Engineer: The target is a bacterial patatin family protein: MTELRRKGGKIGLALGSGAARGVAHIGVLKVLEREGIHVDMVAGTSMGSLVGALYAMGKDAGELEEMAVYWGSKRFLLLADPALPRTGLVRGRKIEDMLKTTIGDIEFSDLVVPFACVAADIETGDEVVIKQGLVRRGVRASSSVPVILKAVKWGGRYLVDGALTNPVPVNVLKEMGADFIIAVNTTPGVQERLREAEARGKEMKAKEPNILNIVMQMIHIIGYRGLKSSLAGADVVIEPRVTYIGWGDFHRAHECILEGKLAAQASLPEIRRKLA
The starting design is a 75-residue minibinder: MSDNDEVIRKVIKLAKELIDEYKKAPDDDKETIKYMLKQFMGLIKIYMKNDSDHDDEIFKEVEKVMKEIRELIKQ

This is the structural model for those sequences.
Amino acid sequence: MTELRRKGGKIGLALGSGAARGVAHIGVLKVLEREGIHVDMVAGTSMGSLVGALYAMGKDAGELEEMAVYWGSKRFLLLADPALPRTGLVRGRKIEDMLKTTIGDIEFSDLVVPFACVAADIETGDEVVIKQGLVRRGVRASSSVPVILKAVKWGGRYLVDGALTNPVPVNVLKEMGADFIIAVNTTPGVQERLREAEARGKEMKAKEPNILNIVMQMIHIIGYRGLKSSLAGADVVIEPRVTYIGWGDFHRAHECILEGKLAAQASLPEIRRKLA
Amino acid sequence: MSDNDEVIRKVIKLAKELIDEYKKAPDDDKETIKYMLKQFMGLIKIYMKNDSDHDDEIFKEVEKVMKEIRELIKQ
Repeated sequence: MTELRRKGGKIGLALGSGAARGVAHIGVLKVLEREGIHVDMVAGTSMGSLVGALYAMGKDAGELEEMAVYWGSKRFLLLADPALPRTGLVRGRKIEDMLKTTIGDIEFSDLVVPFACVAADIETGDEVVIKQGLVRRGVRASSSVPVILKAVKWGGRYLVDGALTNPVPVNVLKEMGADFIIAVNTTPGVQERLREAEARGKEMKAKEPNILNIVMQMIHIIGYRGLKSSLAGADVVIEPRVTYIGWGDFHRAHECILEGKLAAQASLPEIRRKLA
Repeated sequence: MSDNDEVIRKVIKLAKELIDEYKKAPDDDKETIKYMLKQFMGLIKIYMKNDSDHDDEIFKEVEKVMKEIRELIKQ
């Protein structure tokens, strides 16, 4: 399979936030890998930062899929827990242990593929781009769901999940020097929220923890305002159809991955045309 | 009432529950709950700056909850 790339240009991949829905990024990566579309740099927010970091370390899509299925079997830790608010706060250690085990102490400068995470300053609402230091610390900051997980103290700031400011970090790739940007959006829009409500009405729903569901809805609303503008900056937008999957449904990894594959496959004609 | 108004009402309710939990909590747990309330305040402030289409009743409830959180955090 011939490697596809804009002549002389660099391809950037923006991996959006979405908690369990972000497992769909792996399906996208499977298609890009199969089709020989070489990714020169990655930026990720929240779950996109975890998938992005592992990819940037050199893991192939098959390895990522195995890890995601494993995470689902262990109820990918605190985000699926209906526990009281204080127990949710202390469960950050399990996430930190998982990041230590999977990412280790590799630094951004040691990654095989250039990579940046996006977090937010909870006090100001400012975007914070993390591209140096320990990768696992950047991913931890990018994934720190406010109220549920303890913020990461960083240079006088308190960093939380980047979905608050930049759910799909297209601008970050432009600043990193990407000439062609593929964005993957697993965050639902207004129309997708309406369809999600309809689908949940048809499915007999297991109840997610009220605090997690409420916080994720709030993060989504805050981040959505800039999303259309951000996605307009991308050359191709891939939108896996994962709105029927709950924020904490890590046990549905194979469904997420399938939706990522289908969305990426549907985008291949556009990708090939625009790269030609 | 917008869909955003519905979510903010849930956030207000949750914040009130956490305030009540703070008041009832043993001293060992109060710092944790105070921290959660501080993050709620930050989240609400960011939301209110980014979404300007709010019901007057919701705005009043938000200000009331935010004032109570600020007082608890300063203790």
How does it sit?

Analyst: Every structure and outcome here is a computational prediction, with no experimental measurement behind it. The binder's first helix lies along target I211, I214, Q217, M218 and I221. Its second runs from target R86 past the loop holding P146 and V147 to I222, and the binder loop that follows meets target R225.

Engineer: What happens with the binder swaps I46->V and N50->S? I46 rests against target I122, G125 and I222, and N50 has a backbone hydrogen bond to target R225.

Analyst: This mutant ranks far lower than the starting design, our baseline. The pose shifts, V46 meets target G125 and L164, and S50 only grazes R225. Shortening both side chains may loosen this end of the interface.

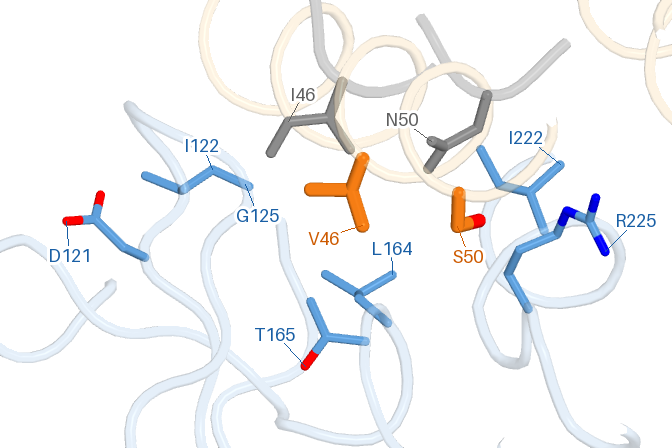
I46->V and N50->S near target I122, G125, I222 and R225, with old side chains gray, new ones orange and target residues blue. These views use one predicted model apiece and draw its polar contacts as dashes; only those that persist from model to model count as bonds in the text.

Engineer: And D3->V with N50->L? D3 has no lasting target contact, while N50 has that bond to R225.

Analyst: Predicted affinity falls sharply. V3 finds no partner, and L50 keeps the backbone bond while leaning on target R225. The contacts don't explain so large a drop.

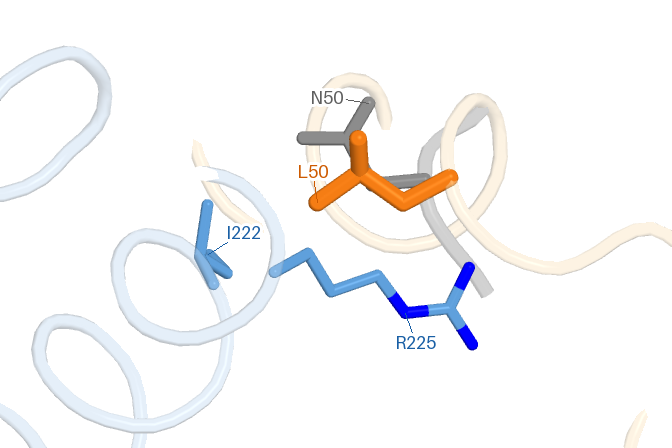
N50->L beside target I222 and R225.

Engineer: Take Y35->L and Q39->W. Y35 touches target L89 and K150 and hydrogen-bonds to the backbone of A151. Q39 touches target V147.

Analyst: The mutant ranks far worse, and no reliable pose emerges. Leucine cannot supply tyrosine's side-chain hydrogen bond, and tryptophan may be too bulky beside V147, but both explanations are inferences.

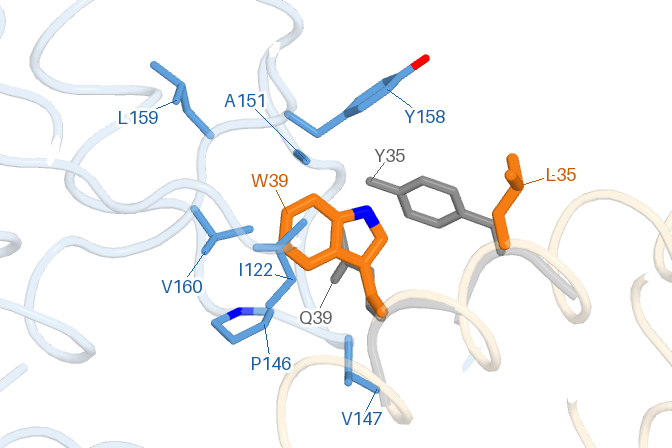
Y35->L and Q39->W laid onto the earlier design's pose, near target P146, V147 and A151.

Engineer: How about N4->T with L43->F? N4 touches target I221, and L43 sits among target P146, L164 and M218.

Analyst: It is predicted to bind worse. T4 only brushes the target. F43 keeps leucine's partners and adds target V215, I219 and I222, yet binder D29 and T32 lose their packing against target R86. The ring may fill this hydrophobic pocket at the expense of the fit elsewhere.

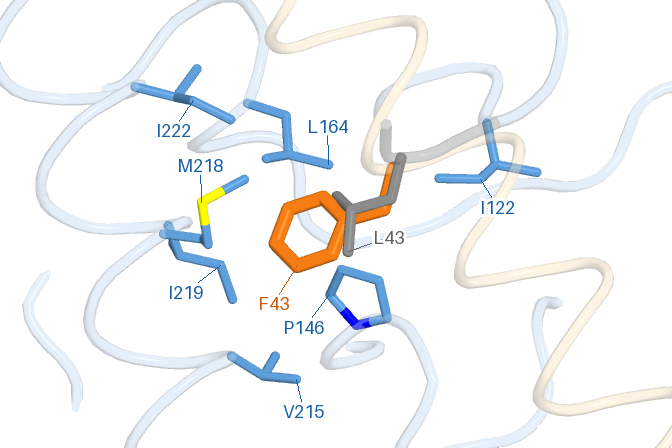
L43->F among target P146, L164, V215, M218, I219 and I222.

Engineer: Suppose L43->I goes into that pocket, alongside L14->I. L14 lies against target I211 and I214.

Analyst: That ranks lower. Binder I14 meets target Q217 and M218 instead, I43 trades target L164 for I222, and binder D29 loses its salt bridge to target R86. Isoleucine branches closer to the backbone than leucine, which may suit the pocket less well, though either swap could be responsible.

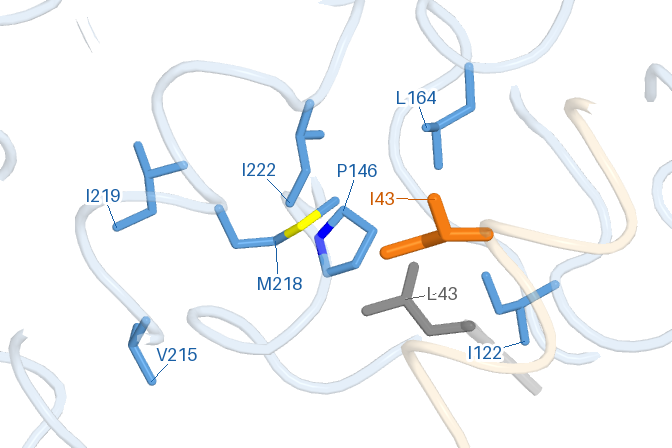
L43->I near target P146, L164, M218 and I222.

Engineer: What of L18->K and Q39->R? L18 has no regular partner, and Q39 contacts target V147.

Analyst: The pair is predicted to destabilize the complex greatly. The binder adopts a different pose, with R39 against target Y55, G58 and V112 and hydrogen-bonded to the backbone of target Y55 and K59. K18 remains unengaged. A long, charged side chain may fit poorly beside V147.

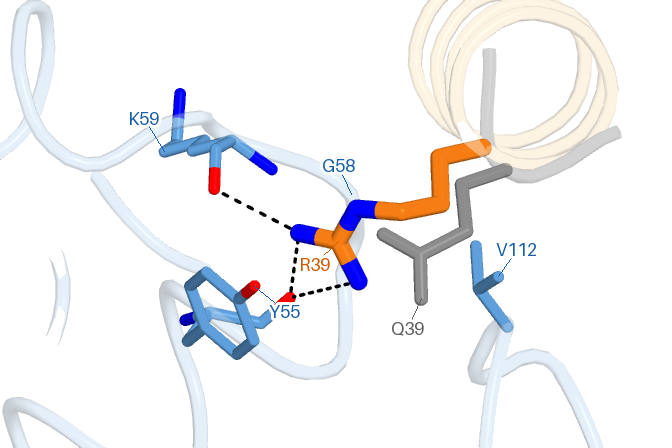
Q39->R near target Y55, G58, K59 and V112, with the old binder laid onto the new pose.

Engineer: Consider K10->S and D51->K. K10 leans on target I214, and D51 forms a salt bridge with target R225.

Analyst: Predicted affinity falls. S10 hardly reaches I214, and K51 has no stable contact. Reversing the charge beside an arginine plausibly hurts, as might losing the lysine's long carbon chain.

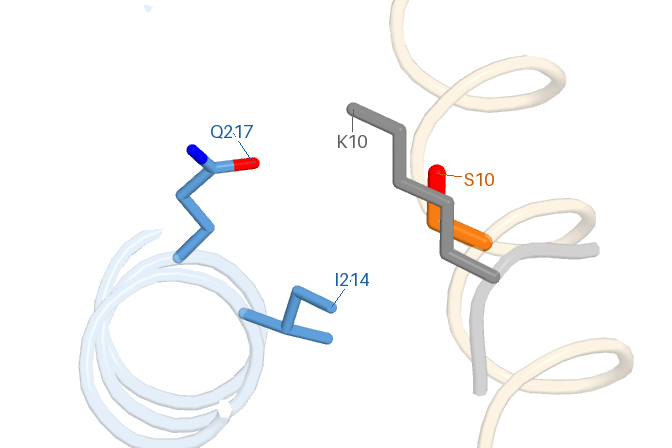
K10->S near target I214 and Q217.

Engineer: What about V7->S with M36->F? V7 covers target Q217 and I221, and M36 touches target P85 and V147.

Analyst: This one ranks worse. The pose shifts, S7 loses contact, and F36 meets target T87, V147 and I211. Serine probably covers the target helix less well than valine, and the rigid ring may contribute to the shift.

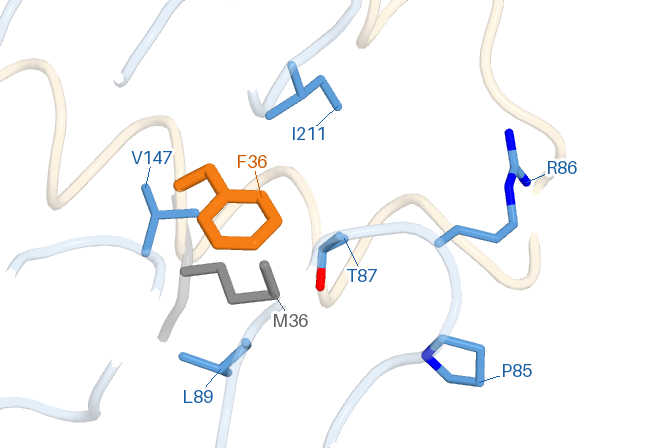
M36->F near target P85, T87, V147 and I211.

Engineer: And D3->Y with L14->A? D3 is unengaged, while L14 contacts target I211 and I214.

Analyst: The mutant ranks higher and becomes the baseline, so both swaps carry forward. Y3 reaches target R193 and L194, while A14 only skims I214. Binder D29, T32 and I33 now meet target L84, and the salt bridge to R86 is gone. Tyrosine adds contact surface and alanine may let the helices settle differently, but neither can be credited alone.

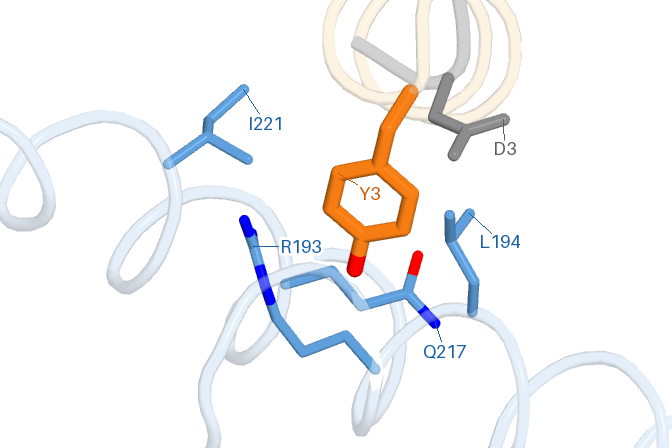
D3->Y near target R193, L194, Q217 and I221.

Engineer: On that baseline, how do E17->W and Y47->F fare? E17 grazes target N210, and Y47 lies across target M218, I221 and I222.

Analyst: The ranking is about the same, so the baseline stays. W17 spreads over target R86, T87, E208, P209 and I211. F47 keeps tyrosine's partners and gains a backbone hydrogen bond to target R225. This suggests the ring matters more than the hydroxyl at 47.

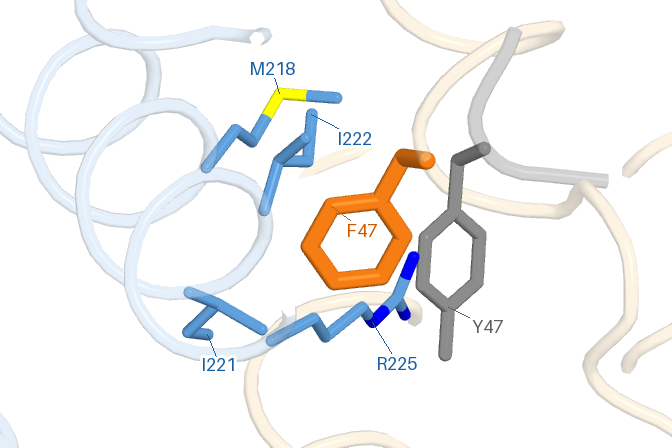
Y47->F beside target M218, I221, I222 and R225.

Engineer: Then take Y47->I with L43->I. Y47 covers that same patch, and L43 now contacts target P146, L164, V215 and M218.

Analyst: It is predicted to bind much worse. The pose shifts, I43 retains only P146 and M218, and I47 only I222. These isoleucines seem to leave the hydrophobic center of the site poorly covered.

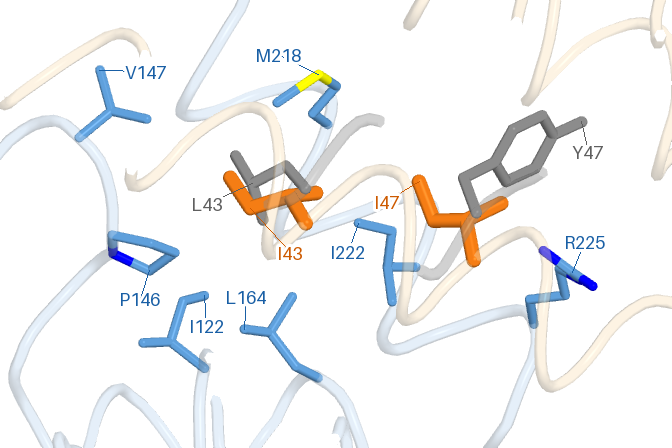
L43->I and Y47->I near target P146, L164, M218 and I222.

Engineer: What comes of Y3->I and D29->E? Y3 touches target R193 and L194, and D29 touches target L84.

Analyst: Predicted affinity is essentially unchanged, and neither swap is kept. I3 holds on to L194, and E29 still meets L84. Position 3 apparently doesn't require an aromatic ring in this design.

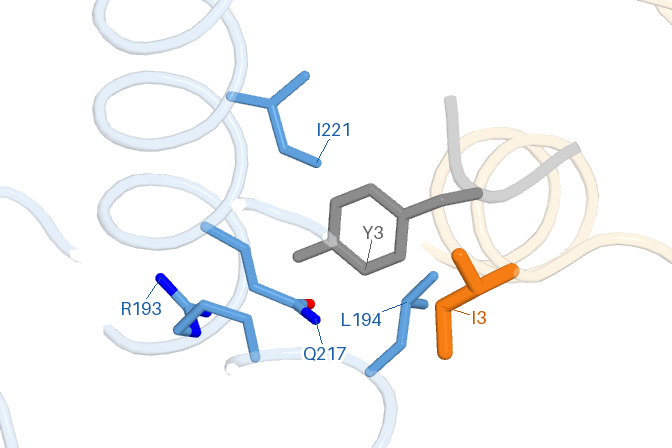
Y3->I near target R193, L194, Q217 and I221.

Engineer: How about I46->V with N50->Q? I46 still contacts target I122, G125 and I222, and N50 has its backbone bond to target R225.

Analyst: The mutant ranks lower. V46 keeps only I222, while Q50 lies against I222 and R225 without the bond. Valine may be too short here. Serine, leucine and glutamine at 50 all appear in lower-ranking mutants, so asparagine may suit the loop's shape, though none is a lone swap.

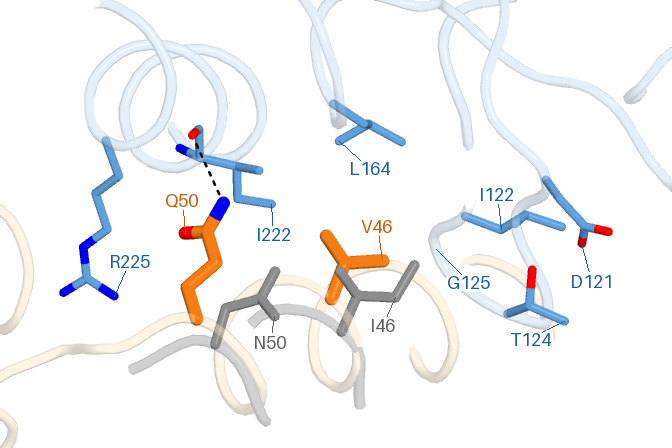
I46->V and N50->Q near target I122, G125, I222 and R225.

Engineer: And D29->S with F40->W? D29 rests on target L84, and F40 on target V147 and I211.

Analyst: That ranks about level, leaving the baseline in place. S29 lets go of the target, while W40 keeps V147 and trades I211 for target I214 and V215. There seems to be room for a larger ring, with no evident net gain.

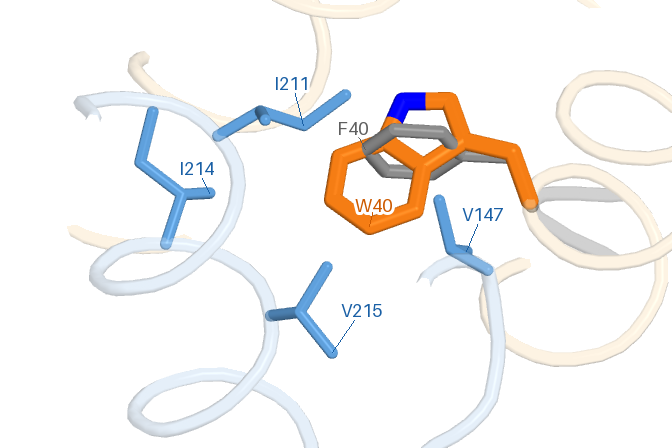
F40->W among target V147, I211, I214 and V215.

Engineer: Consider P26->D and M36->Q. P26 sits in a binder loop without a regular partner, and M36 now touches target T87, L89 and V147.

Analyst: The pair is predicted to stabilize the complex and joins the baseline. Q36 hydrogen-bonds to the backbone of target T87 and V147 and to T87's side chain, while still touching L89. D26 makes no lasting contact. Glutamine's amide likely satisfies polar groups that methionine can only cover, though D26 could contribute indirectly.

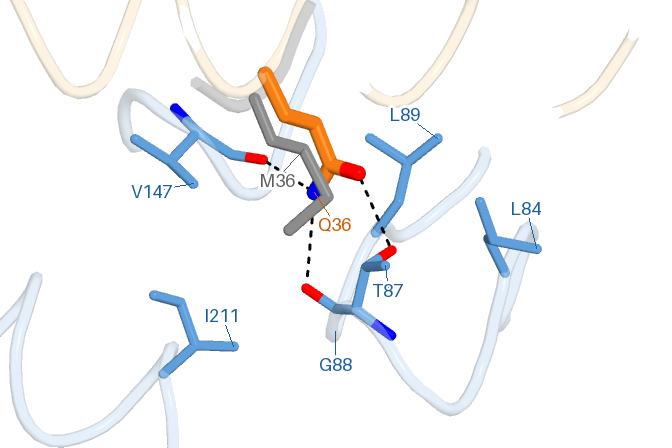
M36->Q near target T87, G88, L89 and V147.

Engineer: What about K13->R with E17->W? Neither old residue has a stable target contact in this baseline.

Analyst: The ranking hardly moves, so neither carries forward. The pose shifts, R13 stays unengaged, and W17 meets target R86, E208 and P209. Binder Y3 and N4 lose their hydrogen bonds to target Q217 and R225, which may offset the added surface.

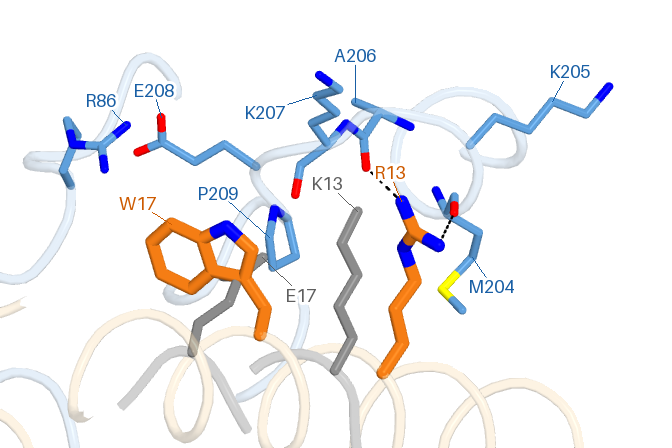
E17->W and K13->R near target R86, E208 and P209.

Engineer: And K10->E with Q36->M? K10 lies on target I214, close to the like charge of target R200. Q36 has its hydrogen bonds to target T87 and V147.

Analyst: Predicted affinity falls. M36 touches target P85 and V147 without those bonds. E10 only brushes target P209 and I214 and forms no salt bridge with R200. This fits the idea that glutamine's hydrogen bonds matter, but weaker contact at 10 could also explain it.

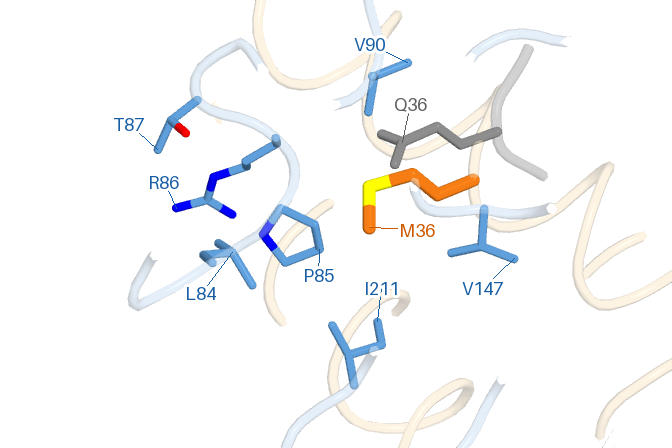
Q36->M near target P85, T87 and V147.

Engineer: Which design comes out best overall?

Analyst: The baseline carrying D3->Y, L14->A, P26->D and M36->Q. It ranks far better than the start, and its predicted interface is confident.
Its sequence is: MSYNDEVIRKVIKAAKELIDEYKKADDDDKETIKYQLKQFMGLIKIYMKNDSDHDDEIFKEVEKVMKEIRELIKQ

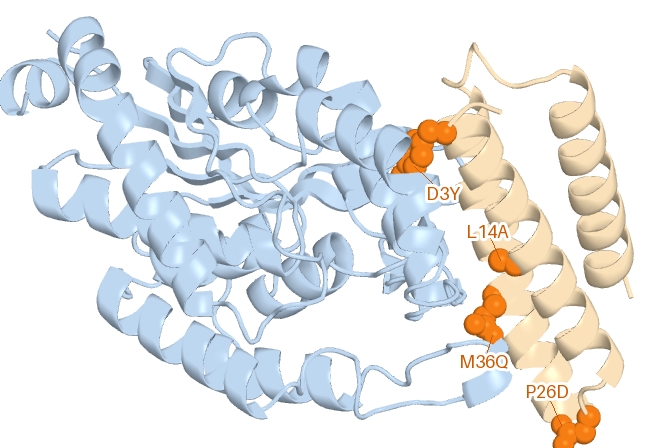
The whole final complex, with the target pale blue, the binder pale orange and side chains that differ from the start as orange spheres.

Engineer: So what does this target want from a binder?

Analyst: The predictions favor a hydrophobic center with polar anchors around it, bearing in mind that all swaps come in pairs. At the center, they favor leucine at binder 43 against target P146, L164, V215 and M218, isoleucine at 46, and aromatic rings at 40 and 47. Binder V7, V11 and the long side chain of K10 cover the target helix from I214 to I221.

Around that center, they favor glutamine at binder 36 bonding to target T87 and V147, tyrosine at 35 bonding to target A151, and aspartate at 51 pairing with target R225. In the final pose, binder Y3 and N4 also hydrogen-bond to target Q217 and R225, and binder E21 forms a salt bridge with target R86. A small residue suffices at 14, and 3 and 29 tolerate some variation.

The predictions argue against tryptophan or arginine at binder 39, isoleucine or phenylalanine at 43, shortening 7 or 46, losing the ring at 47, replacing K10 or N50, and a positive charge at 51. Extra contact alone, as with tryptophan at 17, brings no clear predicted gain.